# Nanobody mutations against a MazG-like protein

Target, an NTP pyrophosphohydrolase MazG-like domain-containing protein from Pasteurellaceae: MQQLIKNIEQWAENRNLINGSTPQKQMLKLMEEFGELCGGIARNNPEMIKDAIGDCFVVLVILRKQCKLDEELVYDIHCDNFQDYITSVISSLAQINESLGWDNITVECEISAVVGWLDYIAEYYNLNFQDCIAHAYDQIKDRKGKMIDGVFVKEEDL

Starting nanobody (VHH): QVQLVESGGGLVQAGGSLRLSCAASRRIDNVKLNAWFRQAPGKEREFVAKIYVARGITTYGDSVKGRFTISRDNAEYLVYLQMDSLKPEDTAVYYCAAYVVDKDSGGYTRYLYWGQGTQVTVSS

Predicted structure:
Amino acid sequence: MQQLIKNIEQWAENRNLINGSTPQKQMLKLMEEFGELCGGIARNNPEMIKDAIGDCFVVLVILRKQCKLDEELVYDIHCDNFQDYITSVISSLAQINESLGWDNITVECEISAVVGWLDYIAEYYNLNFQDCIAHAYDQIKDRKGKMIDGVFVKEEDL
Amino acid sequence: QVQLVESGGGLVQAGGSLRLSCAASRRIDNVKLNAWFRQAPGKEREFVAKIYVARGITTYGDSVKGRFTISRDNAEYLVYLQMDSLKPEDTAVYYCAAYVVDKDSGGYTRYLYWGQGTQVTVSS
Repeated sequence: MQQLIKNIEQWAENRNLINGSTPQKQMLKLMEEFGELCGGIARNNPEMIKDAIGDCFVVLVILRKQCKLDEELVYDIHCDNFQDYITSVISSLAQINESLGWDNITVECEISAVVGWLDYIAEYYNLNFQDCIAHAYDQIKDRKGKMIDGVFVKEEDL
Repeated sequence: QVQLVESGGGLVQAGGSLRLSCAASRRIDNVKLNAWFRQAPGKEREFVAKIYVARGITTYGDSVKGRFTISRDNAEYLVYLQMDSLKPEDTAVYYCAAYVVDKDSGGYTRYLYWGQGTQVTVSS
């Protein structure tokens, strides 16, 4: 897990995503990837769910680095009911967005809660959380492109 | 109104130990995270230690790792910071914090409580 996080951080630094973009733009990307996760769940599509879990995690790692949250990522969740994922994650995402730039305790806690939900959702669908992340990293590790207006644009979309 | 109160600060020789305590003015049931921070004069607030209450998972700032231990007495709602092998650079005001998430039929309400701080001074 920690090595995958380090690899994602290094990938993002090499593409100037840490200093060349903003947490606000990263939040927009996170909303997109969470929407894809919800789409996979609505369709009961394990491949879409696997892809979206990994992509959400990558976005969250980058966001943490942009916020200078250099502590070890620890995730902890107390969940009684899978069906609470939509309300709980939406609430956490709203709180992250409201706290950017001035309350890093809240940002760290709510990111940890979202990561905990990604792990729980993976387990619910009989997916391995670390495999979801490794899959996402394998898809991006050699990706080329450049920063345009604070957004990383893949070479094929230029 | 909930207040956090730190205690156990004071003057100690380098190499010594102190134990800080953090108590709430009333019982808080939905704590997700307890943390300790410190601030020396002219410096920014520095993360020291945190504990995620549900699983008891702890993390530490690099400057204190291996010397400090955060713990929580869940029955008494008390949070501790055991500080061993103290150095002059550990001199600061130490603050406890509690992050609370309440869920009810109306949704989620979040509170971040801070203590007023306790002075720790480590003499050479």

The site combines a largely acidic loop, around target E71 to D76, with helical surfaces spanning D84 to Q95 and I105 to S112. The nanobody's CDR2 lies along the loop, CDR3 covers the helices, and framework side chains rest on target I105 and E71. Numbering is sequential along each chain and follows no antibody scheme.

All structures and outcomes here come from computation, with no experimental measurement. Mutations are always in the nanobody, and each design is compared with its parent, the best design so far.

## 1. R110H

R110 in CDR3 forms a salt bridge with target E110, hydrogen bonds to S91 and lies against Q95. With histidine here, predicted binding is weaker. The new ring still reaches all these partners, but the salt bridge becomes a hydrogen bond. A shorter, mostly neutral side chain is probably a poorer match for the glutamate.

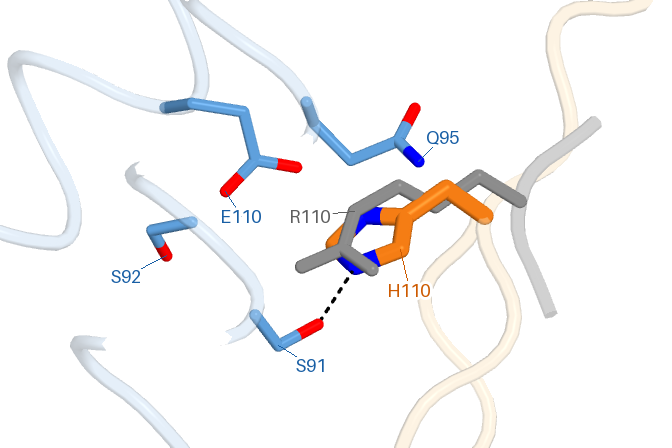
R110H with target S91, S92, Q95 and E110; in the close-ups, old side chains are gray, new ones orange and target residues blue. Only one of the repeated predictions is pictured each time, with dashes for its possible hydrogen bonds; some don't hold up in repeat predictions, and the text doesn't count them.

## 2. Y108S

The CDR3 residue Y108 covers target T87, S88 and S91 and hydrogen bonds to S88. The serine design comes out behind in the prediction. It only grazes S91, and the salt bridge from nanobody K103 to target D84 also disappears. Serine keeps a hydroxyl but seems too small to cover this helix face.

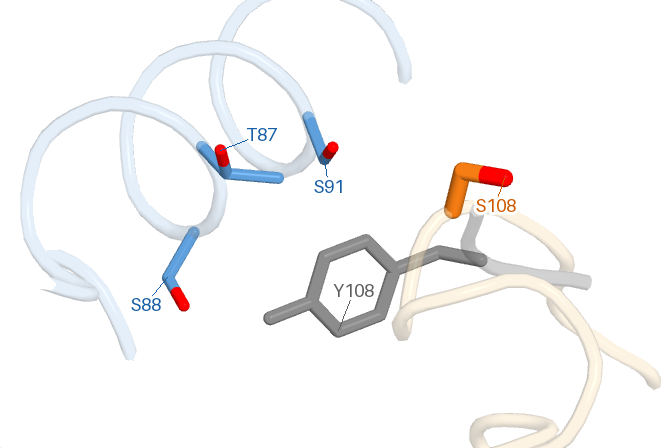
Y108S beside target T87, S88 and S91.

## 3. A54G

A54 in CDR2 only brushes target D76 and H78. Predicted affinity decreases with glycine. The position loses steady contact, and nanobody Y52 no longer packs against target D76. Added backbone flexibility may loosen CDR2.

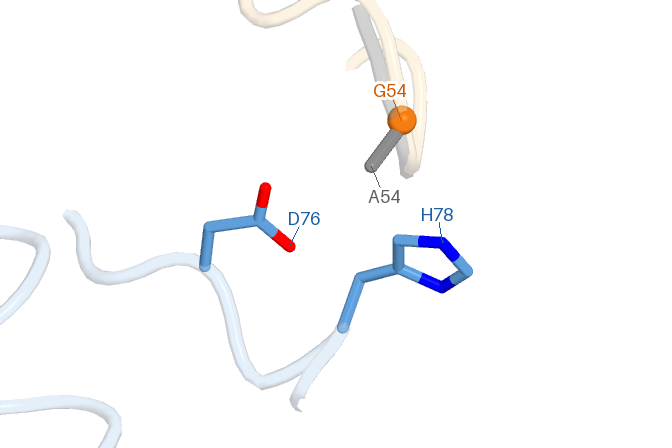
A54G near target D76 and H78.

## 4. Y99F

Y99 in CDR3 lies across target T106, C109 and E110 and hydrogen bonds to E110. Phenylalanine falls far behind in the prediction, and the complex cannot be modelled reliably. Only the hydroxyl has been removed, which suggests that its bond to the glutamate helps anchor CDR3.

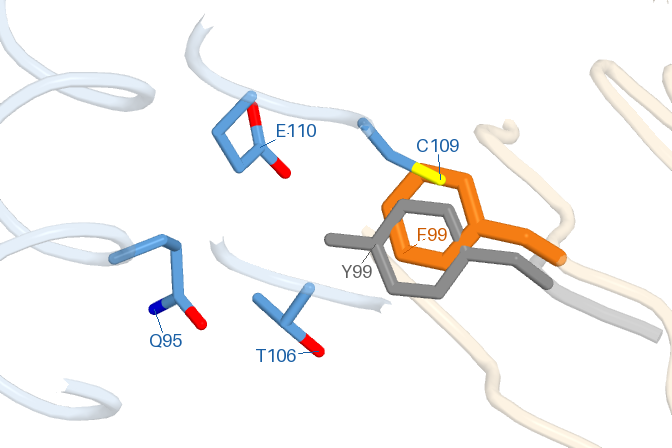
Y99F with target Q95, T106, C109 and E110.

## 5. A54F

Phenylalanine replaces the CDR2 alanine at the edge of target D76 and H78. Predicted binding is much weaker, with no dependable placement of the nanobody. A rigid, nonpolar ring may fit poorly beside this acidic loop, though there are no contacts to confirm it.

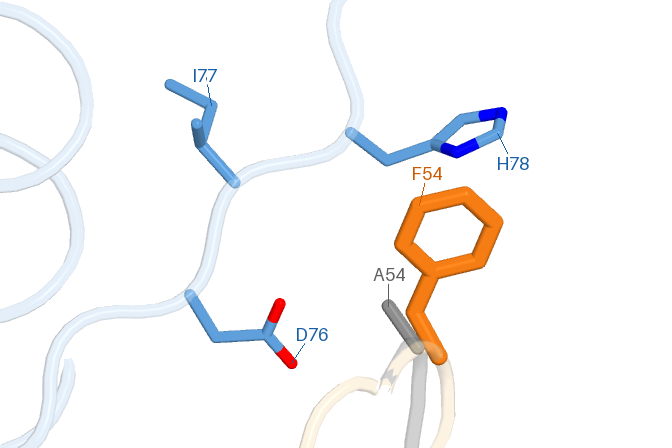
A54F overlaid on the parent's pose, with target D76, I77 and H78.

## 6. K50L

K50 in CDR2 makes salt bridges with target E71 and E108. Leucine brings a large decrease in predicted affinity and leaves the binding position uncertain. It presumably puts a hydrophobic group beside carboxylates that have lost their positive partner.

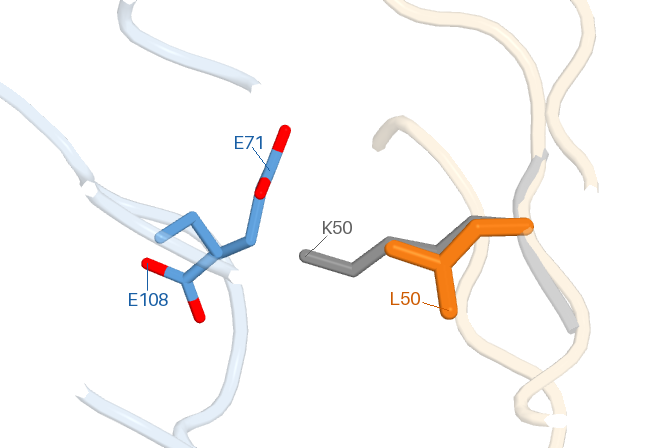
K50L overlaid on the parent's pose, with target E71 and E108.

## 7. Y99L

Leucine takes the place of the CDR3 tyrosine that contacts target T106, C109 and E110. This design comes out far behind in the prediction and yields no trustworthy complex. As with phenylalanine, hydrophobic bulk without a bond to E110 appears insufficient.

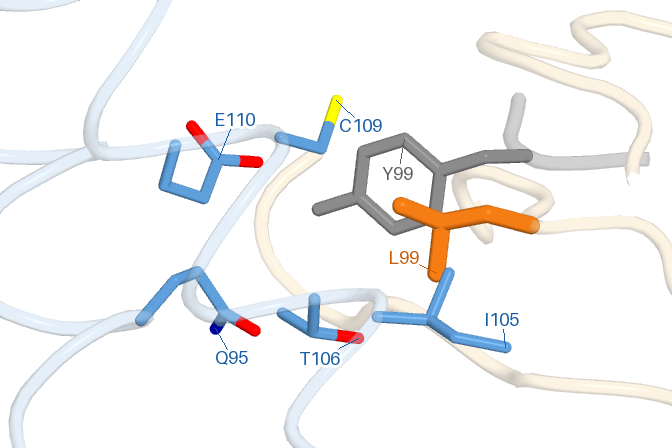
Y99L among target Q95, I105, T106, C109 and E110.

## 8. K32F and L33Q

Both mutations are in CDR1, where K32 has no consistent target contact and L33 rests on target C109. Predicted binding is stronger, and this design becomes the parent.

F32 packs against target D76, I77, H78, C109 and A113, while Q33 keeps the contact with C109. Nanobody V101 now meets target H78, and Y52 gains hydrogen bonds to target E108 and the V74 backbone. A ring filling the space between loop and helix is a plausible explanation, but neither mutation is tested alone.

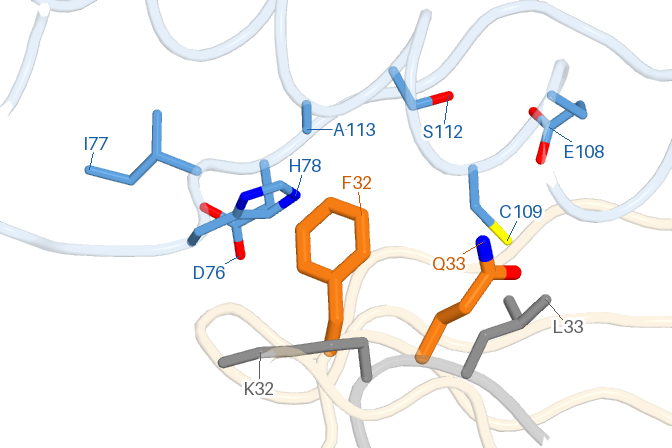
K32F and L33Q with target D76, I77, H78, E108, C109, S112 and A113.

## 9. Y52F and Y99D

Y52 in CDR2 packs on target V74, D76 and S112, with hydrogen bonds to E108, S112 and the V74 backbone. Y99 in CDR3 contacts target T106, C109 and E110. Changing both makes predicted binding far weaker, and no reliable pose emerges. Aspartate at 99 would put negative charge near target E110, but this pair alone cannot show which mutation is responsible.

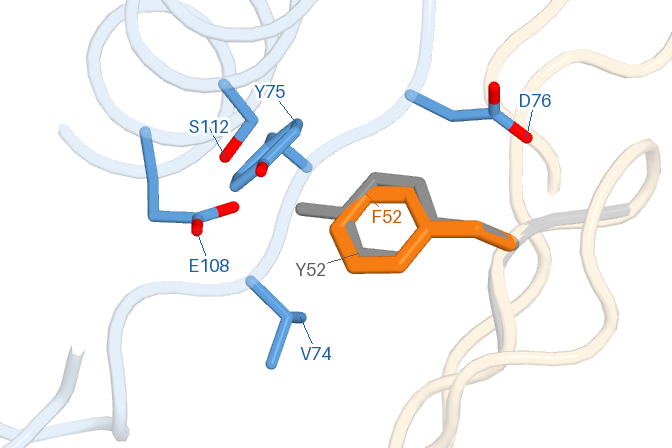
Y52F overlaid on the parent's pose, with target V74, Y75, D76, E108 and S112.

## 10. Y52F

Here the only change is removal of the Y52 hydroxyl, which lies among target V74, E108 and S112. The design comes out ahead in the prediction, and F52 is carried forward.

The ring keeps its packing on target V74, D76 and S112 and adds Y75. Nanobody T59 gains a hydrogen bond to target E72, while I57 eases away from V74. The tyrosine's hydrogen bonds may not have repaid the cost of burying its hydroxyl. This result also points to Y99D as the likely problem in design 9.

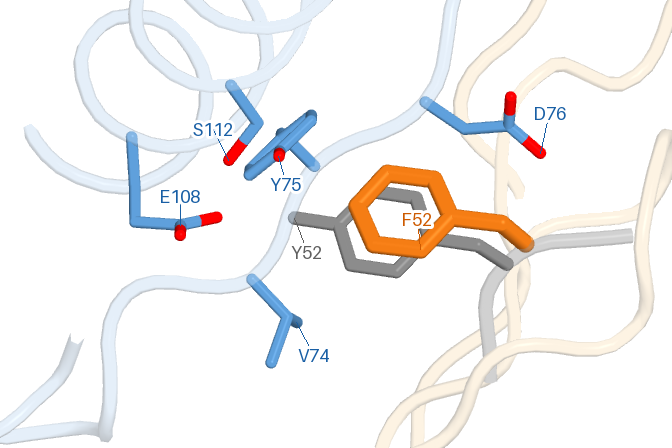
Y52F with target V74, Y75, D76, E108 and S112.

## 11. Y99N

Asparagine replaces the tyrosine spanning target T106, C109 and E110. Predicted affinity decreases sharply, and the modelled pose is unreliable. Asparagine can donate hydrogen bonds but is probably too short to do the same job. Together, the variants at 99 suggest that both ring and hydroxyl matter.

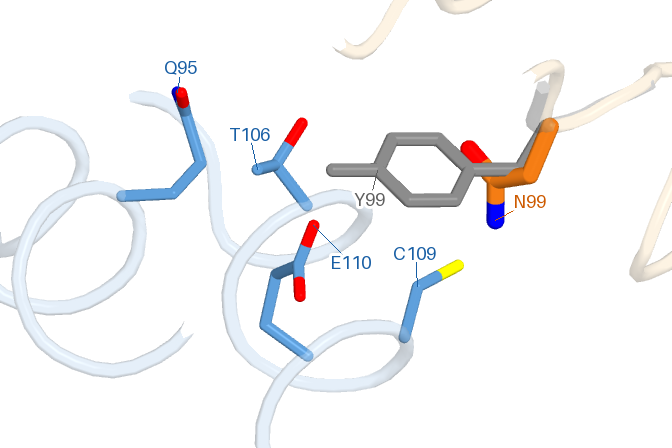
Y99N overlaid on the parent's pose, with target Q95, T106, C109 and E110.

## 12. A54R

In the current parent, A54 makes only glancing contact with target D76 and I77. With arginine, predicted affinity increases, and this design is the new parent. R54 packs along D76 and I77 and forms salt bridges with D76 and D80. Compared with phenylalanine in design 5, it is also large but is flexible and positively charged, which likely suits the acidic loop.

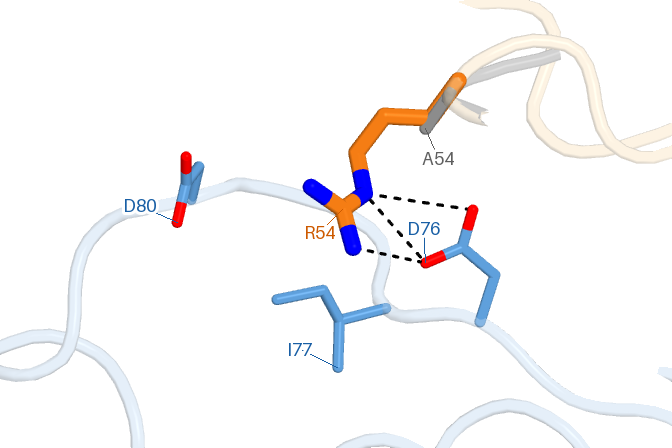
A54R with target D76, I77 and D80.

## 13. I57L

I57 in CDR2 touches target V74 in this parent's model. Leucine leaves predicted binding about the same, so isoleucine stays. The V74 contact persists, although nanobody T59 loses its hydrogen bond to target E72. Either hydrophobic shape seems adequate.

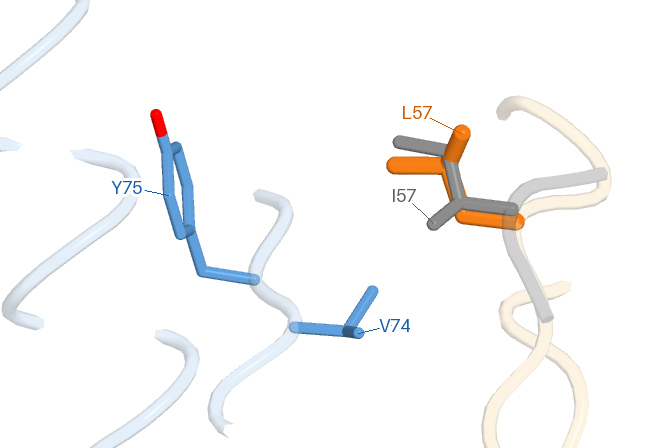
I57L beside target V74 and Y75.

## 14. R55K

R55 in CDR2 lies against target D76 and shares a backbone hydrogen bond with it. The lysine design comes out level in the prediction and is not adopted. Both interactions remain, suggesting that they do not depend on arginine's particular head group.

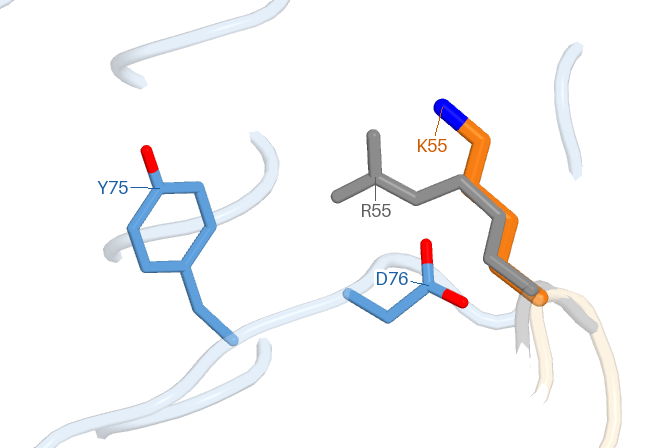
R55K beside target Y75 and D76.

## 15. F32I and R54A

F32 in CDR1 packs on target D76, I77, H78 and A113, and R54 in CDR2 pairs with D76 and D80. After both mutations, predicted binding is weaker.

I32 makes no lasting contact, A54 just skims target D76, and nanobody V101 loses target H78. R54A undoes the gain of design 12, so the cost of F32I itself remains unclear.

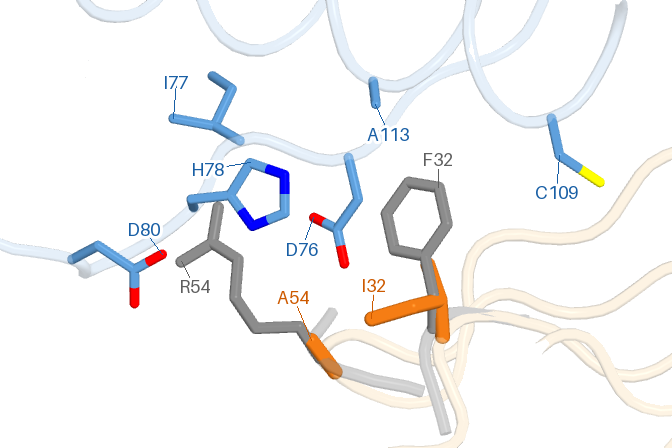
F32I and R54A with target D76, I77, H78, D80, C109 and A113.

## 16. V101G

V101 in CDR3 rests against target H78. Glycine puts the design far behind in the prediction. That contact vanishes, as do the links from nanobody K103 to target D84, R110 to target S91 and T59 to target E72. Such scattered losses suggest that valine also helps hold CDR3 in shape.

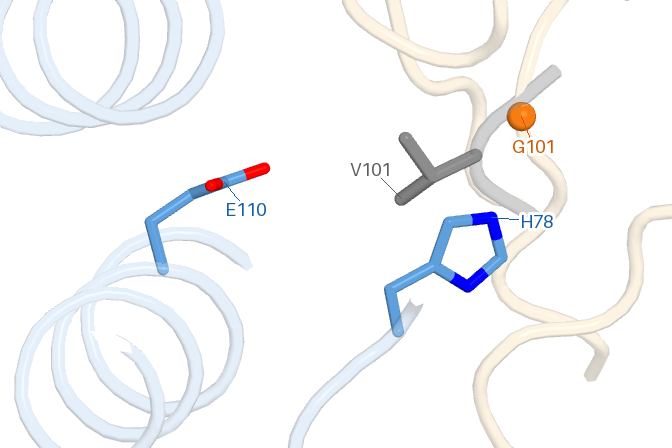
V101G with target H78 and E110.

## 17. R110I

In this parent, R110 hydrogen bonds to target S91 and S92, packs on S91 and Q95, and forms a salt bridge with target E110. With isoleucine, predicted binding is much weaker and no convincing complex is found. The likely reason is that a hydrocarbon side chain supplies neither charge nor hydrogen bonds to this polar patch.

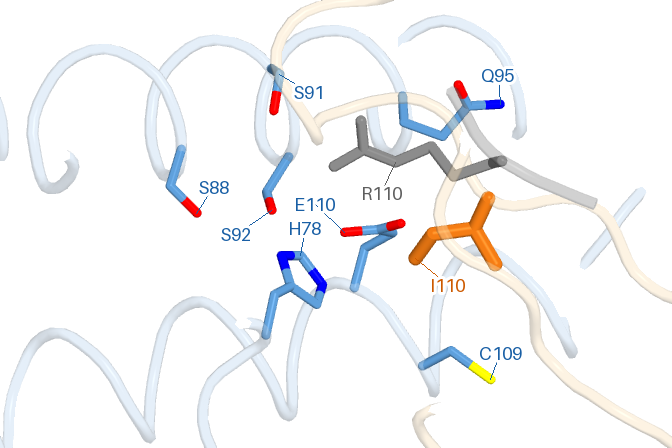
R110I overlaid on the parent's pose, with target H78, S88, S91, S92, Q95, C109 and E110.

## 18. R110Y

Tyrosine replaces the same CDR3 arginine, the partner of target S91, S92, Q95 and E110. Predicted affinity decreases greatly. Y110 points elsewhere, hydrogen bonding to target H78 and W117 and packing on H78 and A113, while nanobody Y99 loses target T106 and K65 loses its salt bridge to target E72. As with histidine, new hydrogen bonds apparently cannot substitute for arginine's charge and reach.

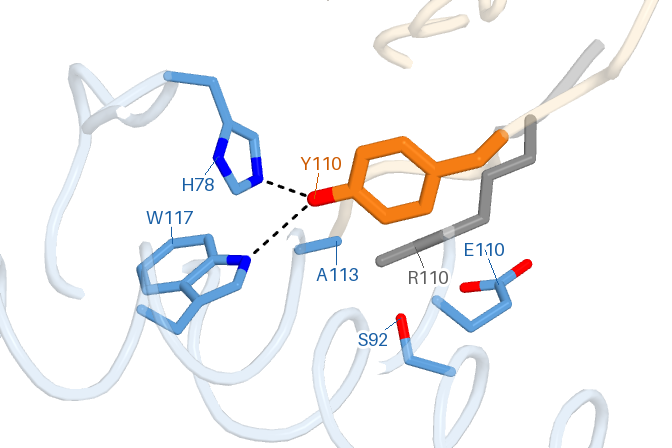
R110Y with target H78, S92, E110, A113 and W117, with the parent overlaid on the new pose.

## What the target wants from a binder

The best design overall is design 12, carrying K32F, L33Q, Y52F and A54R. It comes out far ahead of the starting nanobody in the prediction, with a confidently modelled interface.

Final sequence: QVQLVESGGGLVQAGGSLRLSCAASRRIDNVFQNAWFRQAPGKEREFVAKIFVRRGITTYGDSVKGRFTISRDNAEYLVYLQMDSLKPEDTAVYYCAAYVVDKDSGGYTRYLYWGQGTQVTVSS

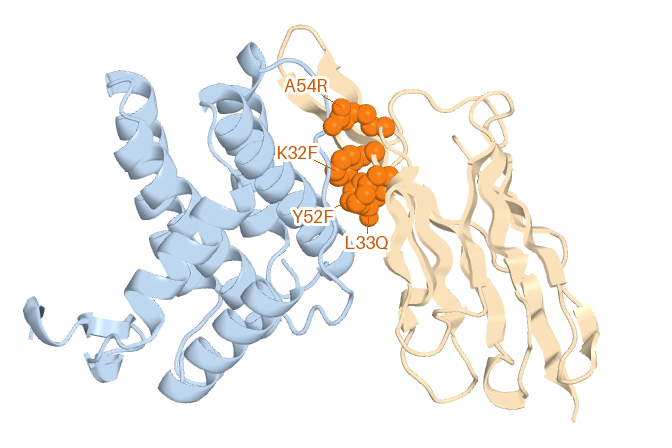
The final complex, with the target pale blue, the nanobody pale orange and side chains that differ from the start as orange spheres.

The predictions favor positive side chains facing the target's carboxylates: nanobody K50 at target E108, R54 at D76 and D80, and R110 at E110. They also favor tyrosine at 99, with its hydroxyl directed at that same target E110.

Packing supplies much of the rest. The preferred choices are phenylalanine at 52 against target V74 to D76, tyrosine at 108 over T87, S88 and S91, and valine at 101 beside H78. F32 and Q33 are favored as a pair. Position 55 accepts arginine or lysine, and 57 accepts isoleucine or leucine. The framework contacts with target I105 persist but are untested.

The changes to avoid, according to the predictions, are removing the charge at 50 or 110, replacing Y99, shrinking 101 or 108, and placing glycine or phenylalanine at 54. Hydroxyls need judging site by site: removing one helps predicted binding at 52 and greatly harms it at 99.